# Fitting a nanobody to a mixed surface on TsaE

This site on TsaE, a bacterial protein of tRNA threonylcarbamoyladenosine biosynthesis, sets greasy side chains beside histidines, charged groups and exposed backbone. A binder has to cover the nonpolar surface while repaying any polar group it takes away from water. Every structure and binding effect described here came from computation, not measurement.

Target sequence: MASASNGWRRPAISTSVDTSSVEETHELGRRLGSALKAGDVVGLEGDLGTGKTELVRGIAEALEVTGSVHSPTFVLHHRYQGRLPIEHFDLYRLEGMAWVDTGLDEPAPDAVTLIEWPERAGVLNAWATTLIRLTSRSANQRRLTLVRGPDRVREVFEHAPRD

Starting nanobody: EVQLVESGGGLVQPGRSLTLSCAASGFTSNPNFSGWYRQAPGKQRELVAAIIPFIIVVADSVKGRFTISRDNAKNSIYLQMNSLRPEDTALYYCAIEIEEEVGGGDTESHKYWGQGTQVTVSS

Structure prediction before any mutation:
């Protein structure tokens, strides 16, 4: 569909980075974390084994978290303290669960919020200021696609090192 | 030292209501997860409703019928169960998770369970 205006709509930040190892995914996370600010909400979509938690580990490292970072898959939520608080959700186990919208829920404005499996909870998905989709290309290859995000995040994906 | 004691279970007729209570003690940090699970005979334990920072969720099977709430002053977690059905028959467990600092910026996550309270829905 073509528009007659100067407002050609780009796909929502359709920039991709390929990684070939856990270490490369971690490094992308580190760069992403350096670009995040308080109030950012990052959604990470992808099947099991696509590298979501490793990306989170890189983000946490860039935000100077000193403790261990583990997937909150079973427990749904962890909080880490770095130079900013991090609220880390994993909604994998919410399949078959419905969100109860109280109208009072909102992301913590002083924290970075990281949500694995954001599609499992609609209101959390609506909070996302950044959405990244992770897919497997092969046993060791992953593709991370920035579906939407602010310019500072888009720059991370557009200027990611080759490898 | 952390203790969760459920109460309020019982035998009720279909269509009736029950309120389950979970009295919590022995911790100093606010839980980052408070929830109710249930386990019917021959089935796996399943999450029914939970309070997680900033969100409340309920199982699709009980949406519109069950409501979870927490009273911080009484350190108690409640499950209001309305329009009960025979398939709601189960042992209901309260659970919380607490993250505690262990030094050096690390935290540990600890999950605690109650003993369970039986809900039986039968005419």
């Amino acid at each position: 569909m073509a528009s007659a205006s100067n407002g050609w709509r780009r796909p929502a930040i359709s920039t991709s980075v390929d990684t070939s190892s856990v270490e490369e995914t971690h490094e992308l996370g580190r760069r992403l974390g350096s670009a995040l600010k308080a109030g950012d909400v990052v959604g990470l979509e992808g099947d099991l084994g696509t590298g979501k938690t490793e990306l989170v580990r890189g983000i946490a490292e860039a935000l100077e978290v000193t403790g261990s970072v583990h997937s909150p898959t079973f427990v749904l939520h962890h909080r880490y303290q770095g130079r900013l608080p991090i609220e880390h959700f994993d909604l994998y186990r919410l399949e078959g669960m419905a969100w109860v919208d109280t109208g009072l829920d909102e992301p913590a404005p002083d924290a970075v919020t990281l949500i694995e499996w954001p599609e499992r909870a609609g209101v959390l998905n609506a909070w996302a200021t950044t959405l990244i989709r992770l897919t497997s290309r092969s046993a060791n290859q992953r593709r991370l696609t920035l579906v939407r995000g602010p310019d500072r995040v888009r720059e991370v994906f557009e200027h990611a090192p080759r490898d | 030292e952390v203790q969760l004691v459920e109460s309020g279970g019982g035998l009720v007729q279909p269509g009736r209501s029950l309120t389950l209570s979970c009295a919590a003690s022995g911790f100093t940090s606010n839980p980052n997860f408070s929830g109710w699970y249930r386990q019917a005979p021959g089935k796996q334990r399943e999450l029914v409703a939970a309070i997680i920072p900033f969100i409340i969720v309920v199982a699709d099977s009980v949406k519109g019928r069950f409501t979870i709430s927490r009273d911080n002053a009484k350190n108690s977690i409640y499950l209001q169960m309305n329009s009960l059905r025979p398939e709601d028959t189960a042992l209901y467990y309260c659970a919380i998770e607490i993250e505690e600092e262990v030094g050096g910026g690390d935290t540990e996550s600890h999950k605690y369970w109650g003993q369970g309270t039986q809900v039986t829905v039968s005419s």

Numbering runs sequentially along each chain, not by an antibody scheme. All mutations were in the nanobody, and each mutant was built on and compared with the best sequence so far, the working design.

## 1. Phe33Arg, Val58Tyr, Glu99Asp

Phe33 rested on target Leu76, Val58 paired backbones with target Ala98, and Glu99 hydrogen-bonded to target His78. The sequence containing these mutations was predicted to bind more loosely. It could not be placed reliably, so no contacts explained the loss.

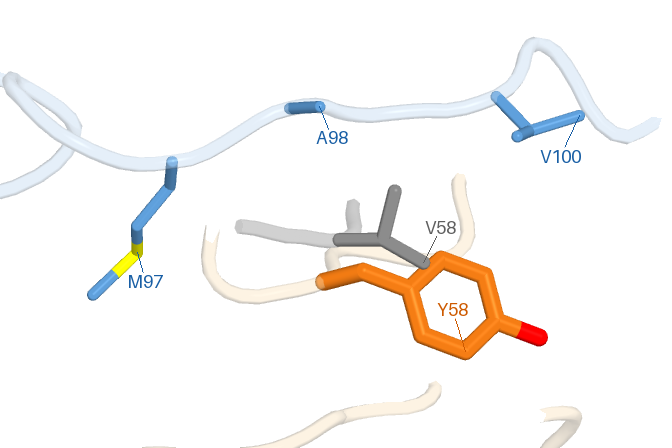
Val58Tyr near target Met97, Ala98 and Val100, with the old side chain gray, the new one orange and target residues blue. Here and below, any dashes link polar atoms that lie close in one sampled model; the text counts only contacts that most of the models share.

## 2. Asn32Arg, Phe33Leu, Phe54Asn

Asn32 hydrogen-bonded to the backbone of target His77, Phe33 touched target Leu76, and Phe54 lay against target Glu87, Phe89, Ala108 and Trp127. Together, the mutations weakened the predicted interaction. The binding geometry was uncertain, but trading a well-packed ring for a small amide may have cost nonpolar contact.

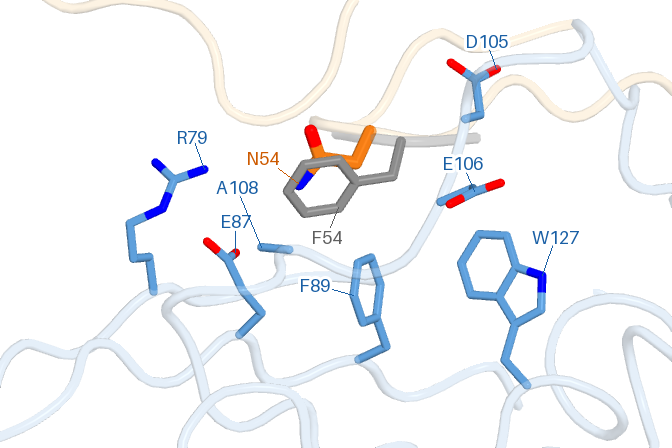
Phe54Asn among target Glu87, Phe89, Ala108 and Trp127.

## 3. Ile52Tyr, Pro53Leu, Glu97Tyr

Ile52 contacted target Leu76, His77 and Phe89, Pro53 met the same histidine, and Glu97 touched target Val75. This mutant was likely a setback for predicted binding. No dependable placement emerged, leaving crowding by the larger side chains only a guess.

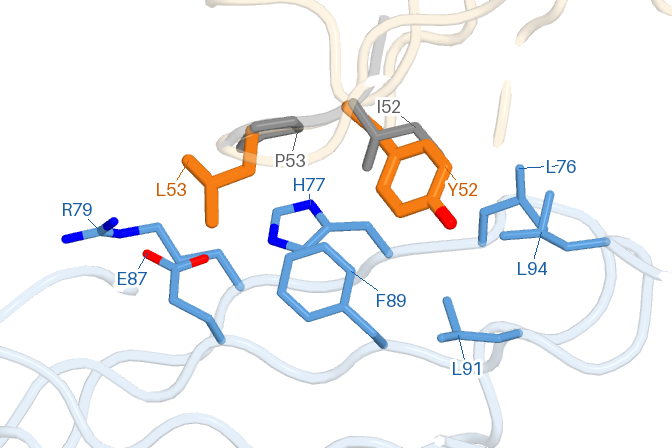
Ile52Tyr and Pro53Leu beside target Leu76, His77 and Phe89.

## 4. Asn32Gln, Ala59Glu, Glu99Trp

Asn32 and Glu99 hydrogen-bonded to target His77 and His78 respectively, while Ala59 grazed target Gly96 and Met97. Modeling suggested looser binding than in the working design, still the starting sequence. The complex was too uncertain to show whether either bond survived.

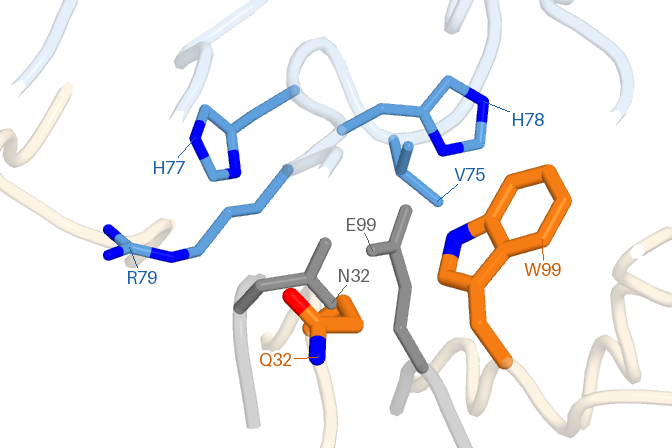
Glu99Trp and Asn32Gln near target His77, His78 and Arg79.

## 5. Ile55Leu, Val57Phe

In the CDR2 loop, Ile55 touched target Phe89, Trp99 and Leu124, and Val57 touched target Leu94, Met97 and Ala98. The sequence containing both mutations was predicted to bind more tightly and became the working design.

Leu55 exchanged target Leu124 for Trp127. Phe57 kept valine's partners and also reached target Trp99 and Ala121. The ring probably filled nonpolar space that valine could not, although its share was not separated from that of Leu55.

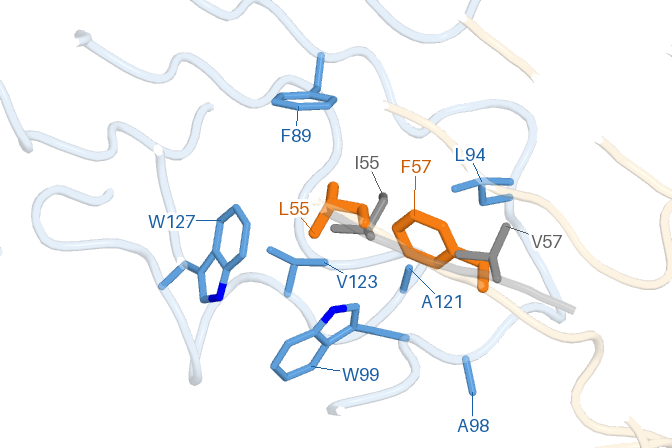
Val57Phe and Ile55Leu among target Phe89, Trp99, Ala121 and Trp127.

## 6. Leu55Asp, Gly105Leu

Leu55 sat against target Phe89, Trp99 and Trp127, while Gly105 in CDR3 brushed target Gly67 and Ser68. The pair greatly weakened the predicted interaction, and no trustworthy structure resulted. A carboxylate among aromatic rings would lose its water with little compensation, which is a plausible cause.

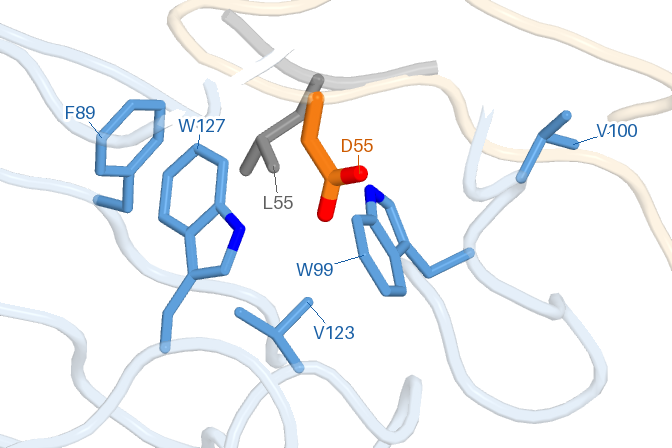
Leu55Asp, overlaid on the earlier design's pose, near target Phe89, Trp99 and Trp127.

## 7. Phe33Tyr, Ile52Val, Gly104Asn

Phe33 and Ile52 shared target Leu76, Ile52 also met target Phe89, and Gly104 skimmed target Thr66. The prediction pointed to a setback. The mutated positions kept their partners, but Phe57 lost target Met97, Ala98 and Ala121, suggesting that even modest substitutions can disturb packing elsewhere.

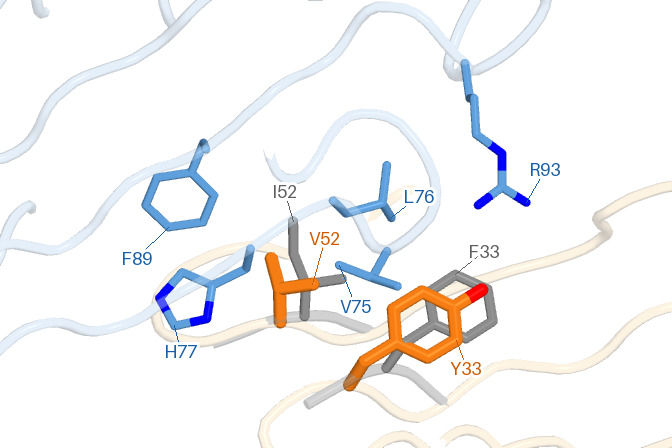
Ile52Val and Phe33Tyr beside target Leu76, His77 and Phe89.

## 8. Phe57Tyr, Glu99Tyr, Thr107Ile

Phe57 nestled among target Leu94, Met97, Ala98, Trp99 and Ala121, Glu99 bonded to target His78, and Thr107 had no steady partner. Modeling suggested much looser binding, without a settled geometry. Burying a hydroxyl at position 57 or losing the histidine bond could have contributed.

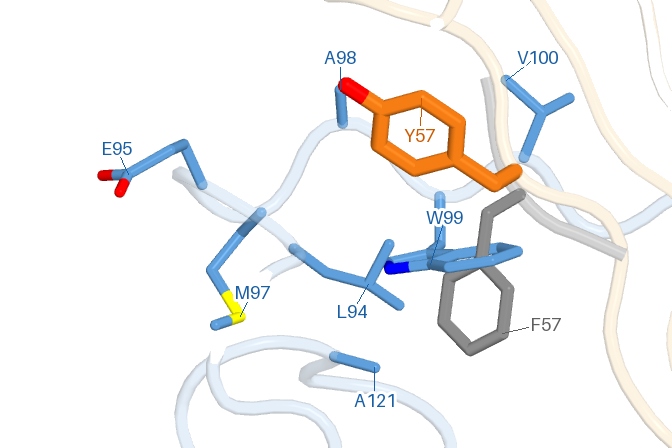
Phe57Tyr among target Leu94, Met97, Trp99 and Ala121.

## 9. Asn32Leu, Pro53Ser, Ile56Val

Asn32 and Pro53 both engaged target His77, and Ile56 paired backbones with target Val100. The sequence containing these mutations was predicted to bind about as tightly as before and was not carried forward.

Leu32 lost the hydrogen bond, and Glu99 stopped packing against target His78. Meanwhile Ser53 added target Phe89 and Ile52 reached target Leu94, so gains may have offset losses. Val56 kept the backbone bond, which uses no side-chain atoms.

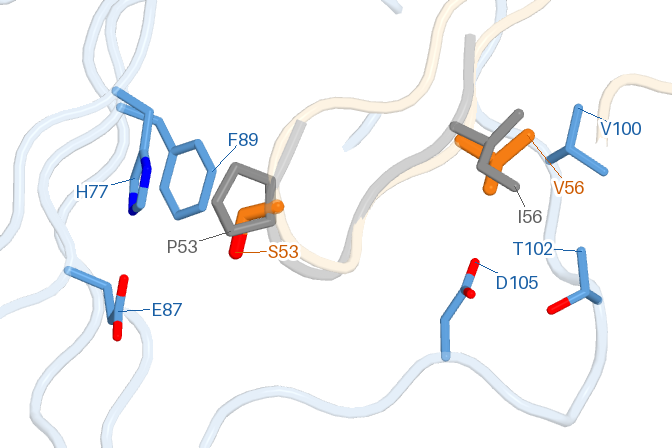
Ile56Val and Pro53Ser near target His77, Phe89 and Val100.

## 10. Ile56Leu, Ala59Ile

Ile56 leaned on target Val100, and Ala59 lay at the fringe of target Gly96 and Met97. These mutations weakened the computed interaction. Leu56 kept its backbone bond but shifted its packing to target Thr102, while Ile59 settled against target Met97. Losing β-branching, which isoleucine and valine share and which favors an extended backbone, may have mattered at position 56.

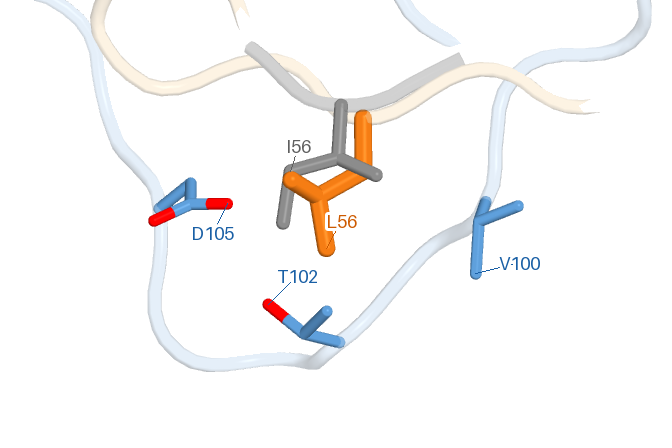
Ile56Leu beside target Val100, Thr102 and Asp105.

## 11. Leu55Met, Phe57Asp

Leu55 and Phe57 covered the nonpolar patch around target Trp99. This mutant was likely a large setback for predicted binding. Its contacts could not be read with confidence, but aspartate would both remove the ring and bring charge into greasy surroundings.

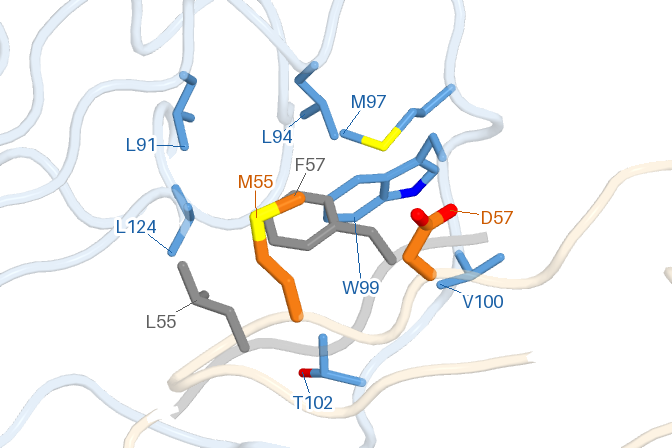
Leu55Met and Phe57Asp near target Leu94, Met97 and Trp99.

## 12. Ile56Val, Phe57Trp, Val58Leu

Ile56 and Val58 paired backbones with target Val100 and Ala98, and Phe57 between them reached target Ala121. Modeling suggested far looser binding and gave no reliable arrangement. Because Val56 had been tolerated in mutant 9, suspicion fell on tryptophan's bulk or the loss of β-branching at position 58.

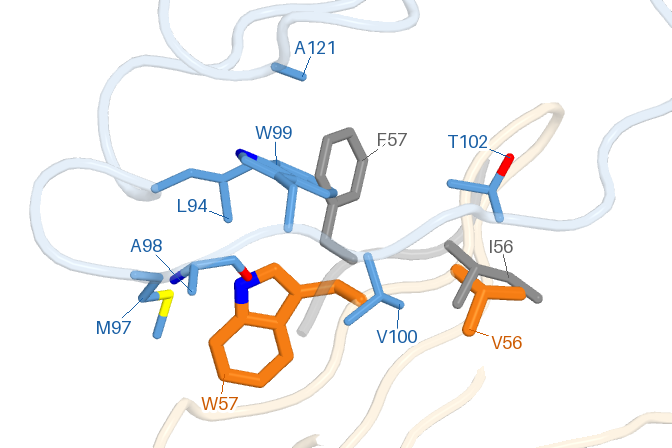
Phe57Trp and Ile56Val near target Ala98, Trp99, Val100 and Ala121.

## 13. Phe57Thr, Ala59Ile, Gly105Ser

Phe57 lay against target Leu94 and Trp99, whereas Ala59 and Gly105 made only glancing contacts, near target Met97 and Ser68 respectively. The sequence containing these mutations was predicted to bind much more loosely. Its placement was unresolved, though small, polar threonine probably could not replace the ring's packing.

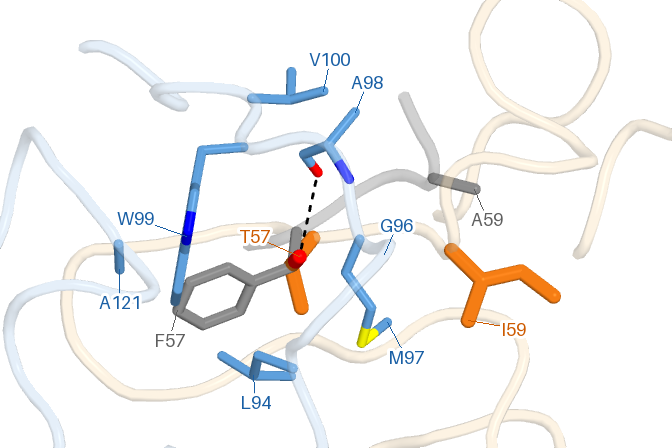
Phe57Thr and Ala59Ile beside target Leu94, Gly96, Met97 and Trp99.

## 14. Pro53Gly, Ala59Lys, Glu99Gln

Pro53 pressed on target His77, Ala59 grazed target Gly96 and Met97, and Glu99 bonded to target His78. This combination greatly strengthened the predicted interaction and became the working design.

Gln99 kept the histidine bond, packed against target Arg79 and hydrogen-bonded to its backbone. Gly53 and Lys59 touched the target only lightly. Elsewhere, Asn30 and Asn32 gained hydrogen bonds to target Arg79 and His77 respectively, and Ile52 reached target Leu94. Unlike a carboxylate, an amide can donate hydrogen bonds, and glycine may have let the loops settle closer. No mutation was tested alone, so the credit belonged to the set.

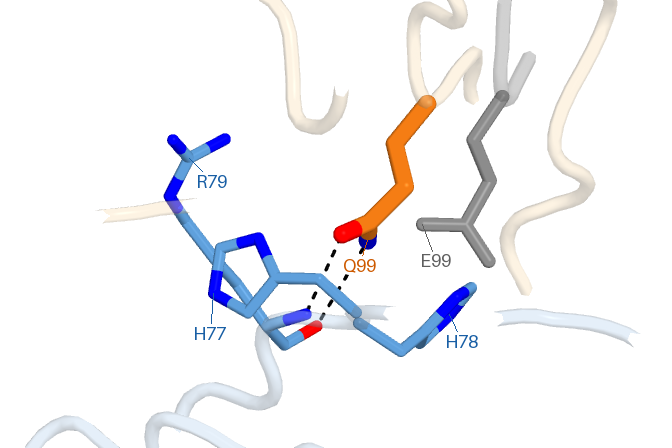
Glu99Gln beside target His77, His78 and Arg79.

## 15. Asn32His, Gly53Tyr

Asn32 hydrogen-bonded to target His77, and Gly53 just reached target His77 and Phe89. The prediction indicated a large setback. Tyr53 packed against both and bonded to target Glu87, but His32 lacked asparagine's hydrogen bonds and Asn30 lost its bond to target Arg79. The added contacts apparently did not repay the disrupted network.

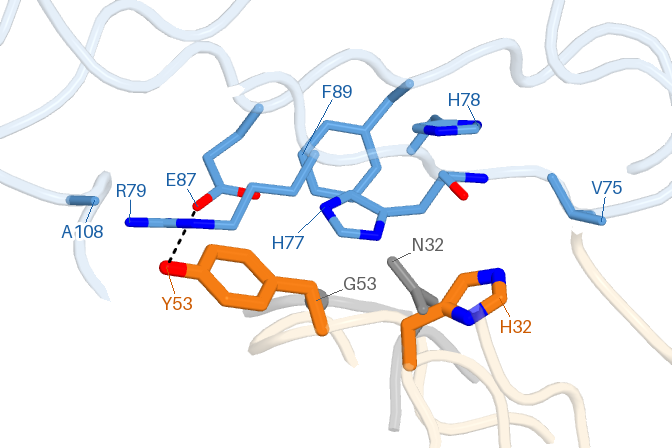
Gly53Tyr and Asn32His near target His77, Arg79, Glu87 and Phe89.

## 16. Gly53Pro, Lys59Ala, Gln99Asp

Two reversions at lightly contacting positions accompanied a change to Gln99, which held target His78 and Arg79. The modeled complex suggested much looser binding. Asp99 scarcely reached target His78, and Asn30 and Ile52 lost their recent gains. Aspartate was probably too short and lacked a donor, though the reversions may also have hurt.

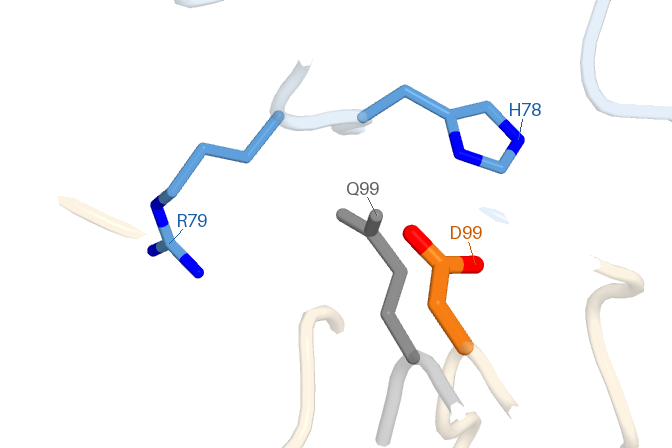
Gln99Asp beside target His78 and Arg79.

## 17. Phe54Tyr, Leu55Trp, Phe57Glu

Phe54 and Leu55 shared target Phe89 and Trp127, while Phe57's neighbors included target Leu91, Leu94 and Trp99. The mutations weakened the predicted interaction.

Tyr54 bonded to target Glu87, Trp55 spread onto target Val123 and Leu124, and Glu57 bonded to the backbone of target Trp99 but lost target Leu91 and Ala98. The new contacts may have softened the cost of charge in a nonpolar pocket.

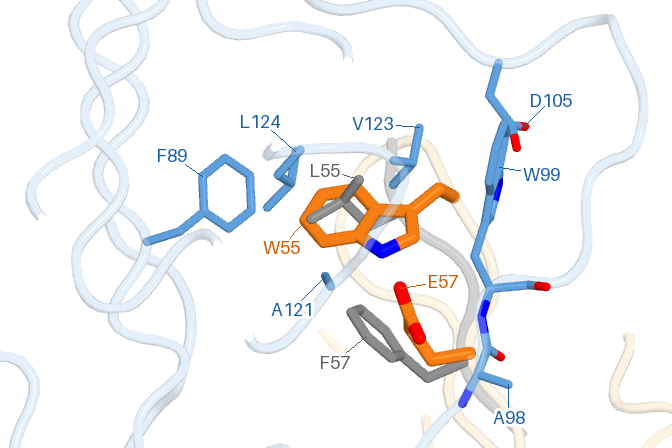
Phe57Glu and Leu55Trp among target Phe89, Trp99, Val123 and Leu124.

## What this target wants

The best design was mutant 14, carrying Pro53Gly, Ile55Leu, Val57Phe, Ala59Lys and Glu99Gln. It was predicted to bind far better than the start, through a confidently modeled interface.

Final sequence: EVQLVESGGGLVQPGRSLTLSCAASGFTSNPNFSGWYRQAPGKQRELVAAIIGFLIFVKDSVKGRFTISRDNAKNSIYLQMNSLRPEDTALYYCAIEIQEEVGGGDTESHKYWGQGTQVTVSS

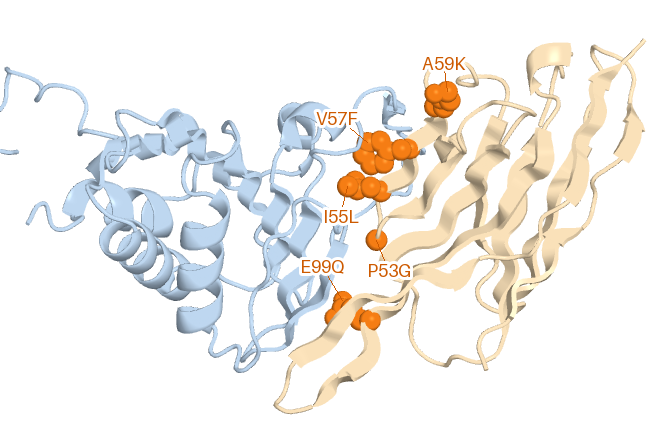
The final complex, with the target pale blue, the binder pale orange and side chains that differ from the start as orange spheres.

The predictions favored a hydrophobic CDR2, with Ile52, Phe54 and Leu55 around target Phe89, and Phe57 among target Leu94, Trp99 and Ala121. On either side of that ring, they favored β-branched residues at 56 and 58, paired with the target backbone. Along target His77 to Arg79, they favored neutral amides at binder positions 32 and 99, with a small residue at 53.

They disfavored mutants with charge at 55 or 57, any replacement tried for Phe57, bulk at 53, or aspartate or an aromatic ring at 99. Because mutations came in groups, each of these preferences remains an inference.